Client: The target is a heat-shock protein from Elizabethkingia.

Target sequence: MKRILPVITLMVLMMSTTGCTTTQNLNTGLQRKWMLISMKEFSKDELMHAQAAVDLTSKDGKVSGYTAFMGCNNLSFRLNEKTGNKVSVSRVSGTKMFCPNHLDLENQFISLFPTMNSYSVEGHFLTLTNNNGDKMKFVAADWD

Starting binder: PEIIEFDDFRVKIIRLADGSVVLKLLPAPGETEEALRGVMIDWGVDYNEDENTADLELDVSYRDRDGRRRREHYEYDLDLNQPDDDN

The predicted pose of the binder on its target:
Amino acid sequence: MKRILPVITLMVLMMSTTGCTTTQNLNTGLQRKWMLISMKEFSKDELMHAQAAVDLTSKDGKVSGYTAFMGCNNLSFRLNEKTGNKVSVSRVSGTKMFCPNHLDLENQFISLFPTMNSYSVEGHFLTLTNNNGDKMKFVAADWD
Amino acid sequence: PEIIEFDDFRVKIIRLADGSVVLKLLPAPGETEEALRGVMIDWGVDYNEDENTADLELDVSYRDRDGRRRREHYEYDLDLNQPDDDN
Repeated sequence: MKRILPVITLMVLMMSTTGCTTTQNLNTGLQRKWMLISMKEFSKDELMHAQAAVDLTSKDGKVSGYTAFMGCNNLSFRLNEKTGNKVSVSRVSGTKMFCPNHLDLENQFISLFPTMNSYSVEGHFLTLTNNNGDKMKFVAADWD
Repeated sequence: PEIIEFDDFRVKIIRLADGSVVLKLLPAPGETEEALRGVMIDWGVDYNEDENTADLELDVSYRDRDGRRRREHYEYDLDLNQPDDDN
């Protein structure tokens, strides 16, 4: 009788689910400060003037948040890495003060950044993409 | 959109068509952007992708007309299936 074969197949399927639990720290290639150089219609000069950046560096012994700055308010978020160069952004928070400059940039970042779900790192460049094909491109702040 | 009215300013909560939530800090009618000086909003949003909702919380800090510091807390459970009109 072939009753043992179905049990073995079930055990193999159960083992295939154990690989998804390693999302504690980001890939070391991601754990840099990233200067924003391309997003929507904003020019690279506008982004550099705002000092637009996302900081993915780890702060050992600190709270579980990464930070962003788009020229005015301080932003915080969680970033989880998933298999296949996938990411998710959650628990976005920050301050909102009136800022005479960069308000449009900050608002568009807050709208777009949480939708990013895939990343690519090539050398000193980071690209984030979403399911709509929108892209955000960055260069490592420590690259000179 | 949800609008929180204060004497000198407003906070506008906007659900965008792409499913995101943004805040706008605006002067009250008849006021200028000077009315926004010293207003601070501490905000946080937590998206629930499965239900297409967002939990928004915010604390609005400002000085009232008597010069006293105020801090007011607001919480919203937003349905993202119904975006607000004007972006």

Consultant: All structures and outcomes here come from computation, not from experiment.

Client: Does D42N make the binder stick better to the target?

Consultant: No, it makes predicted binding worse. Binder residue 42, on strand 4, only grazes target G94 and T95, whether it is aspartate or asparagine. The replacement removes a negative charge, but the contacts don't explain the loss. The starting design remains the incumbent, the best so far and the base for the next mutant.

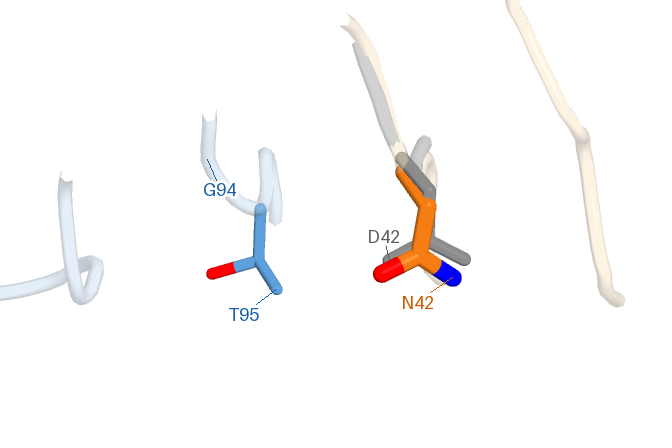
Binder D42N beside target G94 and T95, with the old side chain gray, the new one orange and target residues blue. The close-ups each come from a single predicted structure, whose polar contacts are dashed; only those that persist from model to model count as bonds in the text.

Client: Does S61F leave the binder's affinity intact?

Consultant: No, predicted affinity drops sharply. Binder S61, on strand 5, has no consistent contact with the target, yet with phenylalanine there the binder cannot be placed reliably. A bulky ring might disturb the binder's own structure, though that is conjecture.

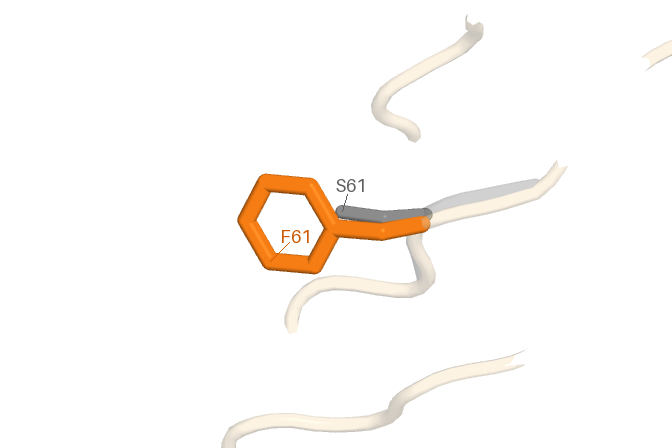
Binder S61F laid onto the incumbent's pose, with no target residue near enough to draw.

Client: Is E33L a neutral change as far as binding goes?

Consultant: No, it's predicted to be very detrimental. Binder E33 rests against target F98 from a loop, and the mutant has no dependable docking position. Leucine might seem a natural partner for an aromatic ring, so the result suggests that glutamate's reach or polar end matters here.

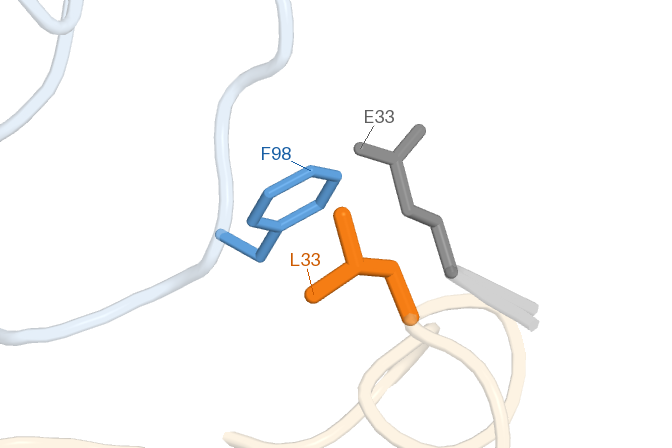
Binder E33L beside target F98.

Client: Is the mutant with L36V and W43Q going to bind the target worse?

Consultant: Yes, far worse in the prediction, with no convincing complex. Binder L36, in a loop, touches target F98. Binder W43, on strand 4, lies across target V92 through T95 and I110, and hydrogen-bonds to the backbone at G94 and T95. Both replacements remove hydrophobic surface, and this mutant cannot separate their effects.

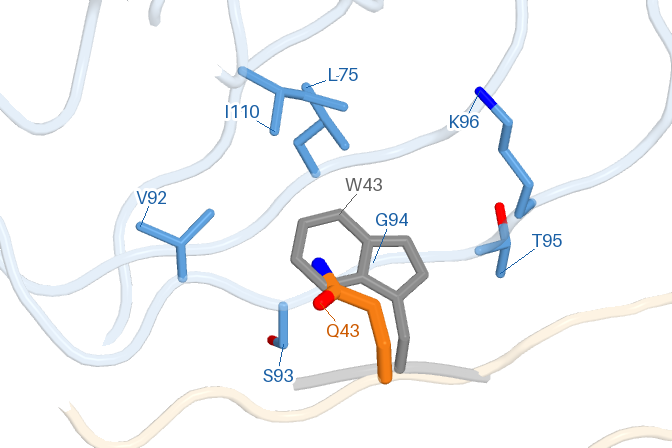
Binder W43Q laid onto the incumbent's pose, near target L75, V92 through K96 and I110.

Client: How would binding shift if the binder took on L23Y and I41W?

Consultant: It is expected to weaken greatly. Binder L23, on strand 3, only brushes target K96 and N107, while binder I41 packs against K96 and pairs with its backbone. The mutant finds no reliable pose. The larger rings may crowd this strand pairing, though either replacement could be responsible.

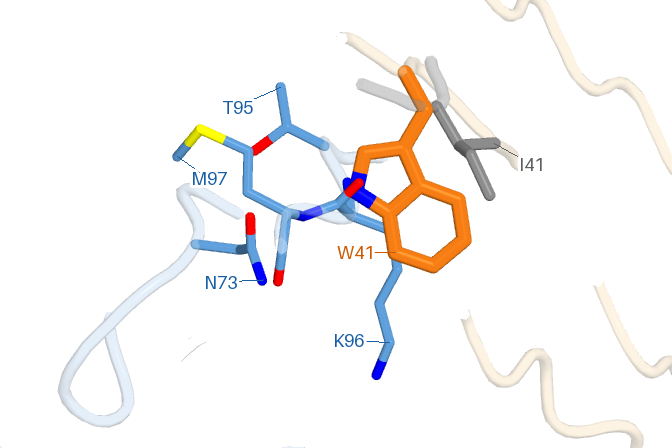
Binder I41W laid onto the incumbent's pose, near target N73, T95, K96 and M97.

Client: Describe the binding consequence of M40V.

Consultant: A large predicted improvement. On binder strand 4, M40 touches target T95 and M97, whereas valine keeps only M97. Elsewhere, binder L16, D18 and D46 gain packing against target S111, T115 and R91 respectively. Binder D18 and S20 give up hydrogen bonds to target S111, although S20 now bonds to its backbone, and binder V45 stops packing against target V92.

Valine branches close to the backbone and favors strands, so it may steady the edge that pairs with the target. This mutant becomes the incumbent.

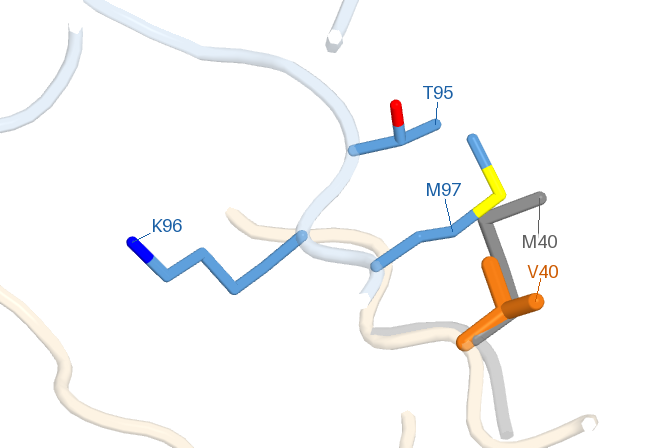
Binder M40V beside target T95, K96 and M97.

Client: Does S20T make this new incumbent stick better?

Consultant: No, predicted binding stays roughly where it is. In its binder loop, S20 touches target S111 and hydrogen-bonds to its backbone. Threonine preserves both interactions and also reaches target P114, presumably through its extra methyl group. That brings no clear benefit, so serine stays.

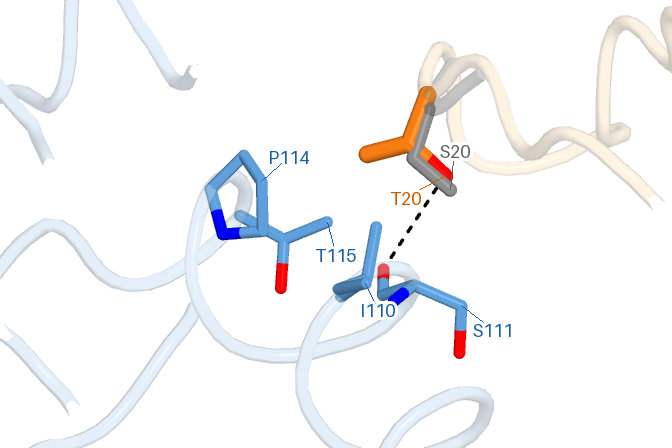
Binder S20T beside target I110, S111, P114 and T115.

Client: Do I41F and W43Y together leave affinity intact?

Consultant: No, computed affinity falls steeply, and no trustworthy pose emerges. Binder I41 and W43 pair with the target backbone at K96 and G94 while their side chains cover the neighboring surface. Both positions remain large and mostly nonpolar, so shape probably matters, but neither replacement can be singled out.

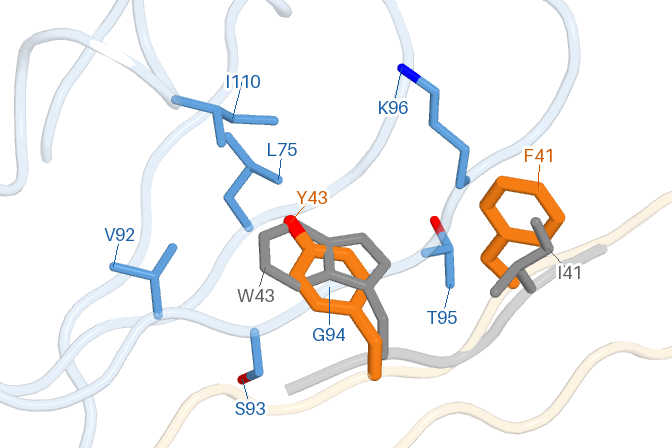
Binder I41F and W43Y laid onto the incumbent's pose, near target L75, V92 through K96 and I110.

Client: Is S20Y with I41W a neutral change?

Consultant: No, it's strongly detrimental in the prediction, leaving the binder's placement uncertain. Large rings replace the small serine against target S111 and the isoleucine against target K96. Every mutant so far with an aromatic at binder position 41 fares badly, which hints at a poor fit, though each carries a second replacement.

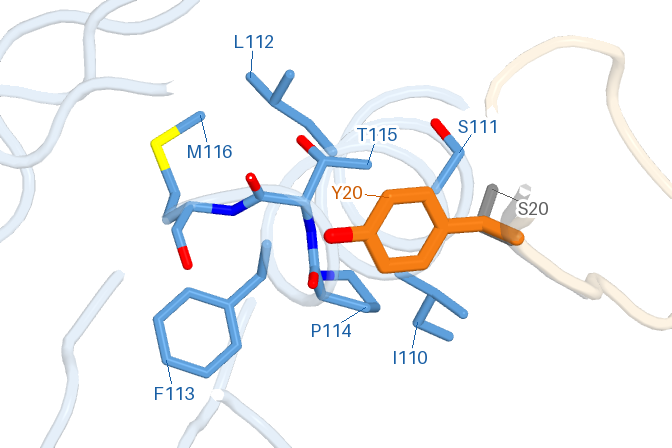
Binder S20Y laid onto the incumbent's pose, near target I110 through M116.

Client: Is W43Q alone going to bind the target worse?

Consultant: Yes, it is predicted to bind far worse. Without the tryptophan spanning target V92 through T95 and I110, there is no credible pose. Glutamine can form hydrogen bonds but lacks the broad ring, which apparently bridges the target's strand and helix. Here the damage occurs without L36V.

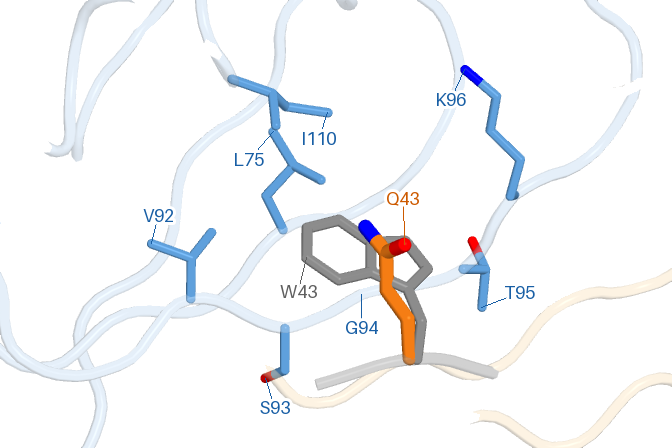
Binder W43Q laid onto the incumbent's pose, with target L75, V92 through K96 and I110.

Client: How would binding shift with S20H and V21W?

Consultant: It would likely weaken, according to the prediction. Binder H20 keeps serine's contacts with target S111, adds a hydrogen bond there and touches target T115. Binder residue 21 merely goes from grazing target I110 to grazing S111.

Binder L23 and V45 gain packing on the target strand, but binder L16, D18 and V22 lose theirs on the helix at S111 and T115. The added bulk may ease these neighbors away from the helix.

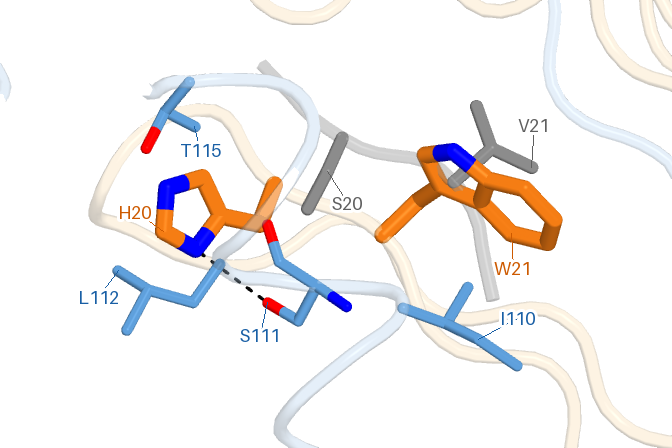
Binder S20H and V21W beside target I110, S111, L112 and T115.

Client: Briefly, what is the binding consequence of L23D?

Consultant: A steep predicted decline. In the incumbent, the backbone of binder L23 hydrogen-bonds to target K96, while aspartate holds no lasting contact. The binder shifts, bringing its F6 against target K96 and N107 and losing helix contacts from its L16, D18 and S20. Since aspartate has the same backbone, its charge may act indirectly by unsettling strand 3.

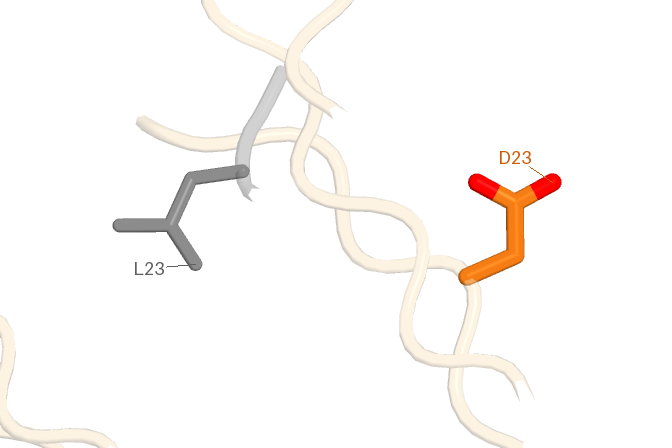
Binder L23D, with the old binder laid onto the new pose and no target residue near enough to draw.

Client: Does D46S make the binder stick better?

Consultant: No, it makes modelled binding much worse. Binder D46, on strand 4, packs against target R91 and forms a salt bridge with it. Uncharged serine cannot supply that pairing, and the mutant has no well-defined pose, suggesting that the charge helps locate the strand.

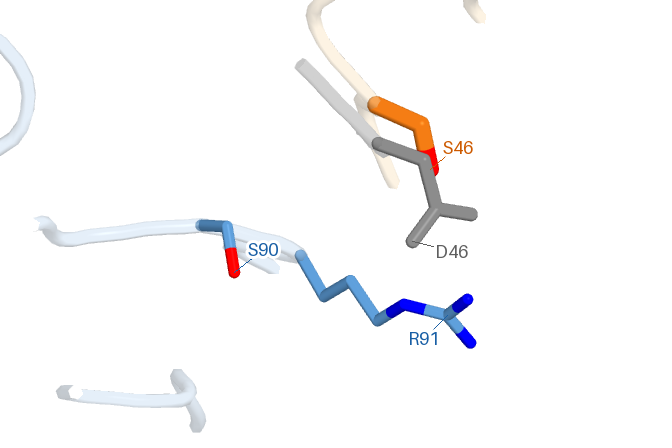
Binder D46S beside target S90 and R91.

Client: Does G44L leave affinity intact?

Consultant: No, predicted affinity drops heavily. Binder G44, on strand 4, skims target R91, V92 and S93. Leucine packs against R91 and S93, and binder V40, W43 and Y47 gain contacts with target T95, L75 and V92 respectively. These gains don't explain the decline. Strain from fitting a side chain where glycine has none is one possibility.

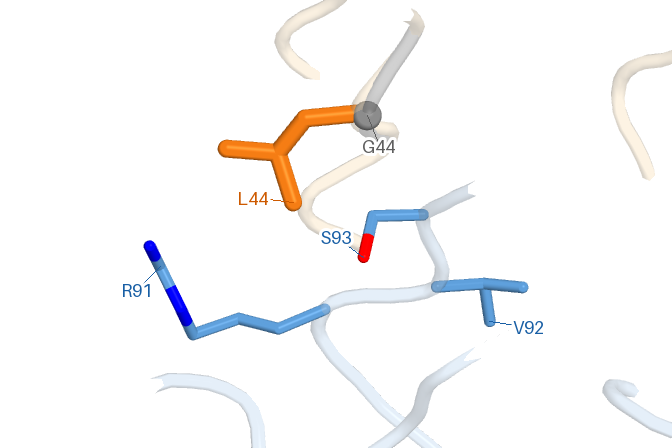
Binder G44L beside target R91, V92 and S93.

Client: Is E33D neutral for binding?

Consultant: No, it's computed to be highly detrimental. Aspartate keeps the charge and still touches target F98, but distant contacts rearrange. Binder L16 and D18 lose packing on the target helix, and binder S20 trades its bond to the backbone of target S111 for one to the side chain. Binder D18 also gains a bond to S111, and binder V45 gains packing against target V92.

Taken with E33L, this suggests that position 33 needs glutamate's length as well as its charge.

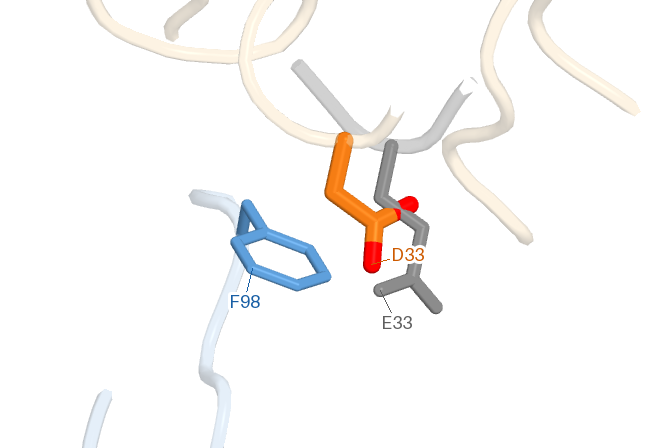
Binder E33D beside target F98.

Client: Is the mutant with D8N and L16P going to bind worse?

Consultant: No, it is predicted to bind better. Both sit in binder loops. Residue 8 makes no steady contact before or after, and proline at 16 only brushes target S111, where leucine packs against it. Meanwhile, binder V22 gains contact with target N107, and binder L25 with target M97.

Proline may stiffen its loop and help seat strand 3, but removing the charge at position 8 could matter too. Both replacements join M40V in the incumbent.

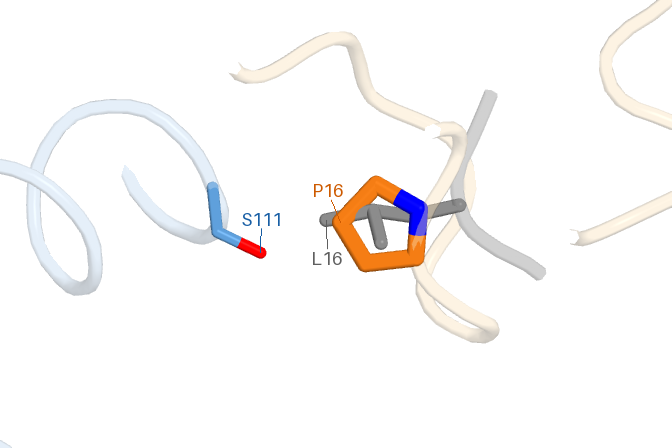
Binder L16P beside target S111.

Client: How would binding shift if this incumbent took on W43H?

Consultant: It is expected to weaken severely, with no reliable docking arrangement. Histidine offers an aromatic ring and a hydrogen-bond donor, as tryptophan does. However, it is smaller and more polar, and probably cannot cover the patch from target V92 through T95 to I110.

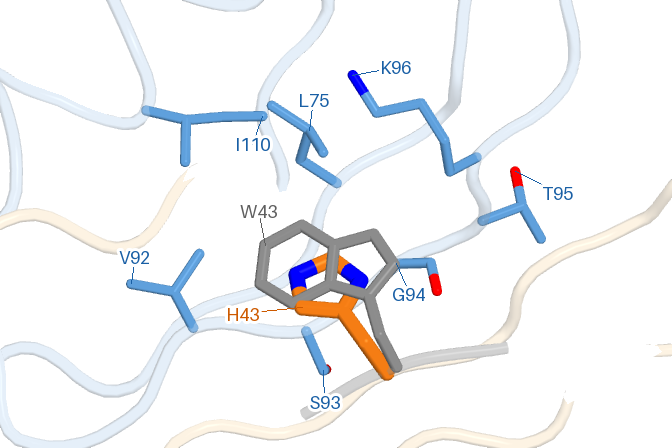
Binder W43H laid onto the incumbent's pose, near target L75, V92 through K96 and I110.

Client: Sum up the binding consequence of V22T with W43Y.

Consultant: A predicted decline. Binder Y43 keeps the backbone pairing with target G94 and lies along S93 through K96, but loses target V92, I110 and tryptophan's other hydrogen bonds. On strand 3, binder T22 retains target I110 and S111 but loses N107. Poorer hydrophobic coverage is a plausible cause, though the share due to each replacement is unknown.

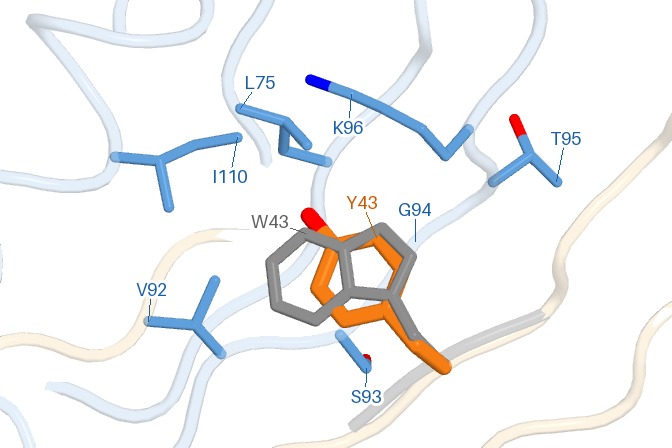
Binder W43Y beside target L75, V92 through K96 and I110.

Client: Do K24R and L25V make the binder stick better?

Consultant: No, predicted binding is about the same. On binder strand 3, residue 24 loses its faint contact with target N107, and residue 25 switches from target M97 to K96. Binder D42 gains a hydrogen bond to target T95, while binder W43 loses its bond to that residue's backbone and binder I41 stops packing against target K96. These exchanges may cancel out, and the incumbent stays.

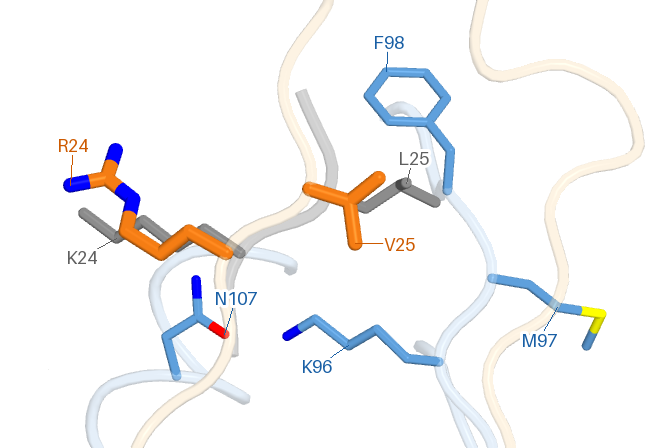
Binder K24R and L25V beside target K96, M97, F98 and N107.

Client: Which design is best overall?

Consultant: The one carrying D8N, L16P and M40V. It is predicted to bind far better than the start, and its interface is modelled with confidence.

Final binder: PEIIEFDNFRVKIIRPADGSVVLKLLPAPGETEEALRGVVIDWGVDYNEDENTADLELDVSYRDRDGRRRREHYEYDLDLNQPDDDN

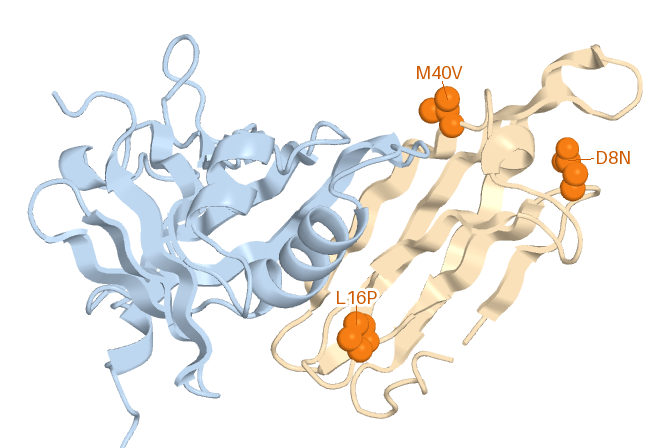
The whole final complex, with the target pale blue, the binder pale orange and side chains that differ from the start as orange spheres.

Client: What does this target want from a binder?

Consultant: The predictions favor a binder strand paired along the target's strand, with binder I41, W43, V45 and Y47 making backbone hydrogen bonds to target K96, G94, V92 and S90. At its center they favor tryptophan at 43, broad enough to reach target I110. Nearby they prefer valine to methionine at 40, against target M97, along with aspartate at 42 and glycine at 44. Acidic side chains meet the target's positive charges: binder D46 pairs with target R91, and binder E49, which no mutant tests, with target K82.

On one flank, the predictions favor keeping binder E33 against target F98, with hydrophobic binder L36 and L25 touching target F98 and M97. On the other, binder D18, S20 and V22 meet the target helix around S111, and serine or threonine serves about equally at 20. Binder N8 and P16 are supported only as a pair.

The predictions argue against shrinking binder W43, removing the charge at 46, putting aspartate at 23 or 33, leucine at 33 or 44, or phenylalanine at 61. Aromatics at 41 and extra bulk at 20 and 21 also look unfavorable, though only from combined replacements. Extra contacts alone are a poor guide, since the favored replacements seem to help by settling the interface already there.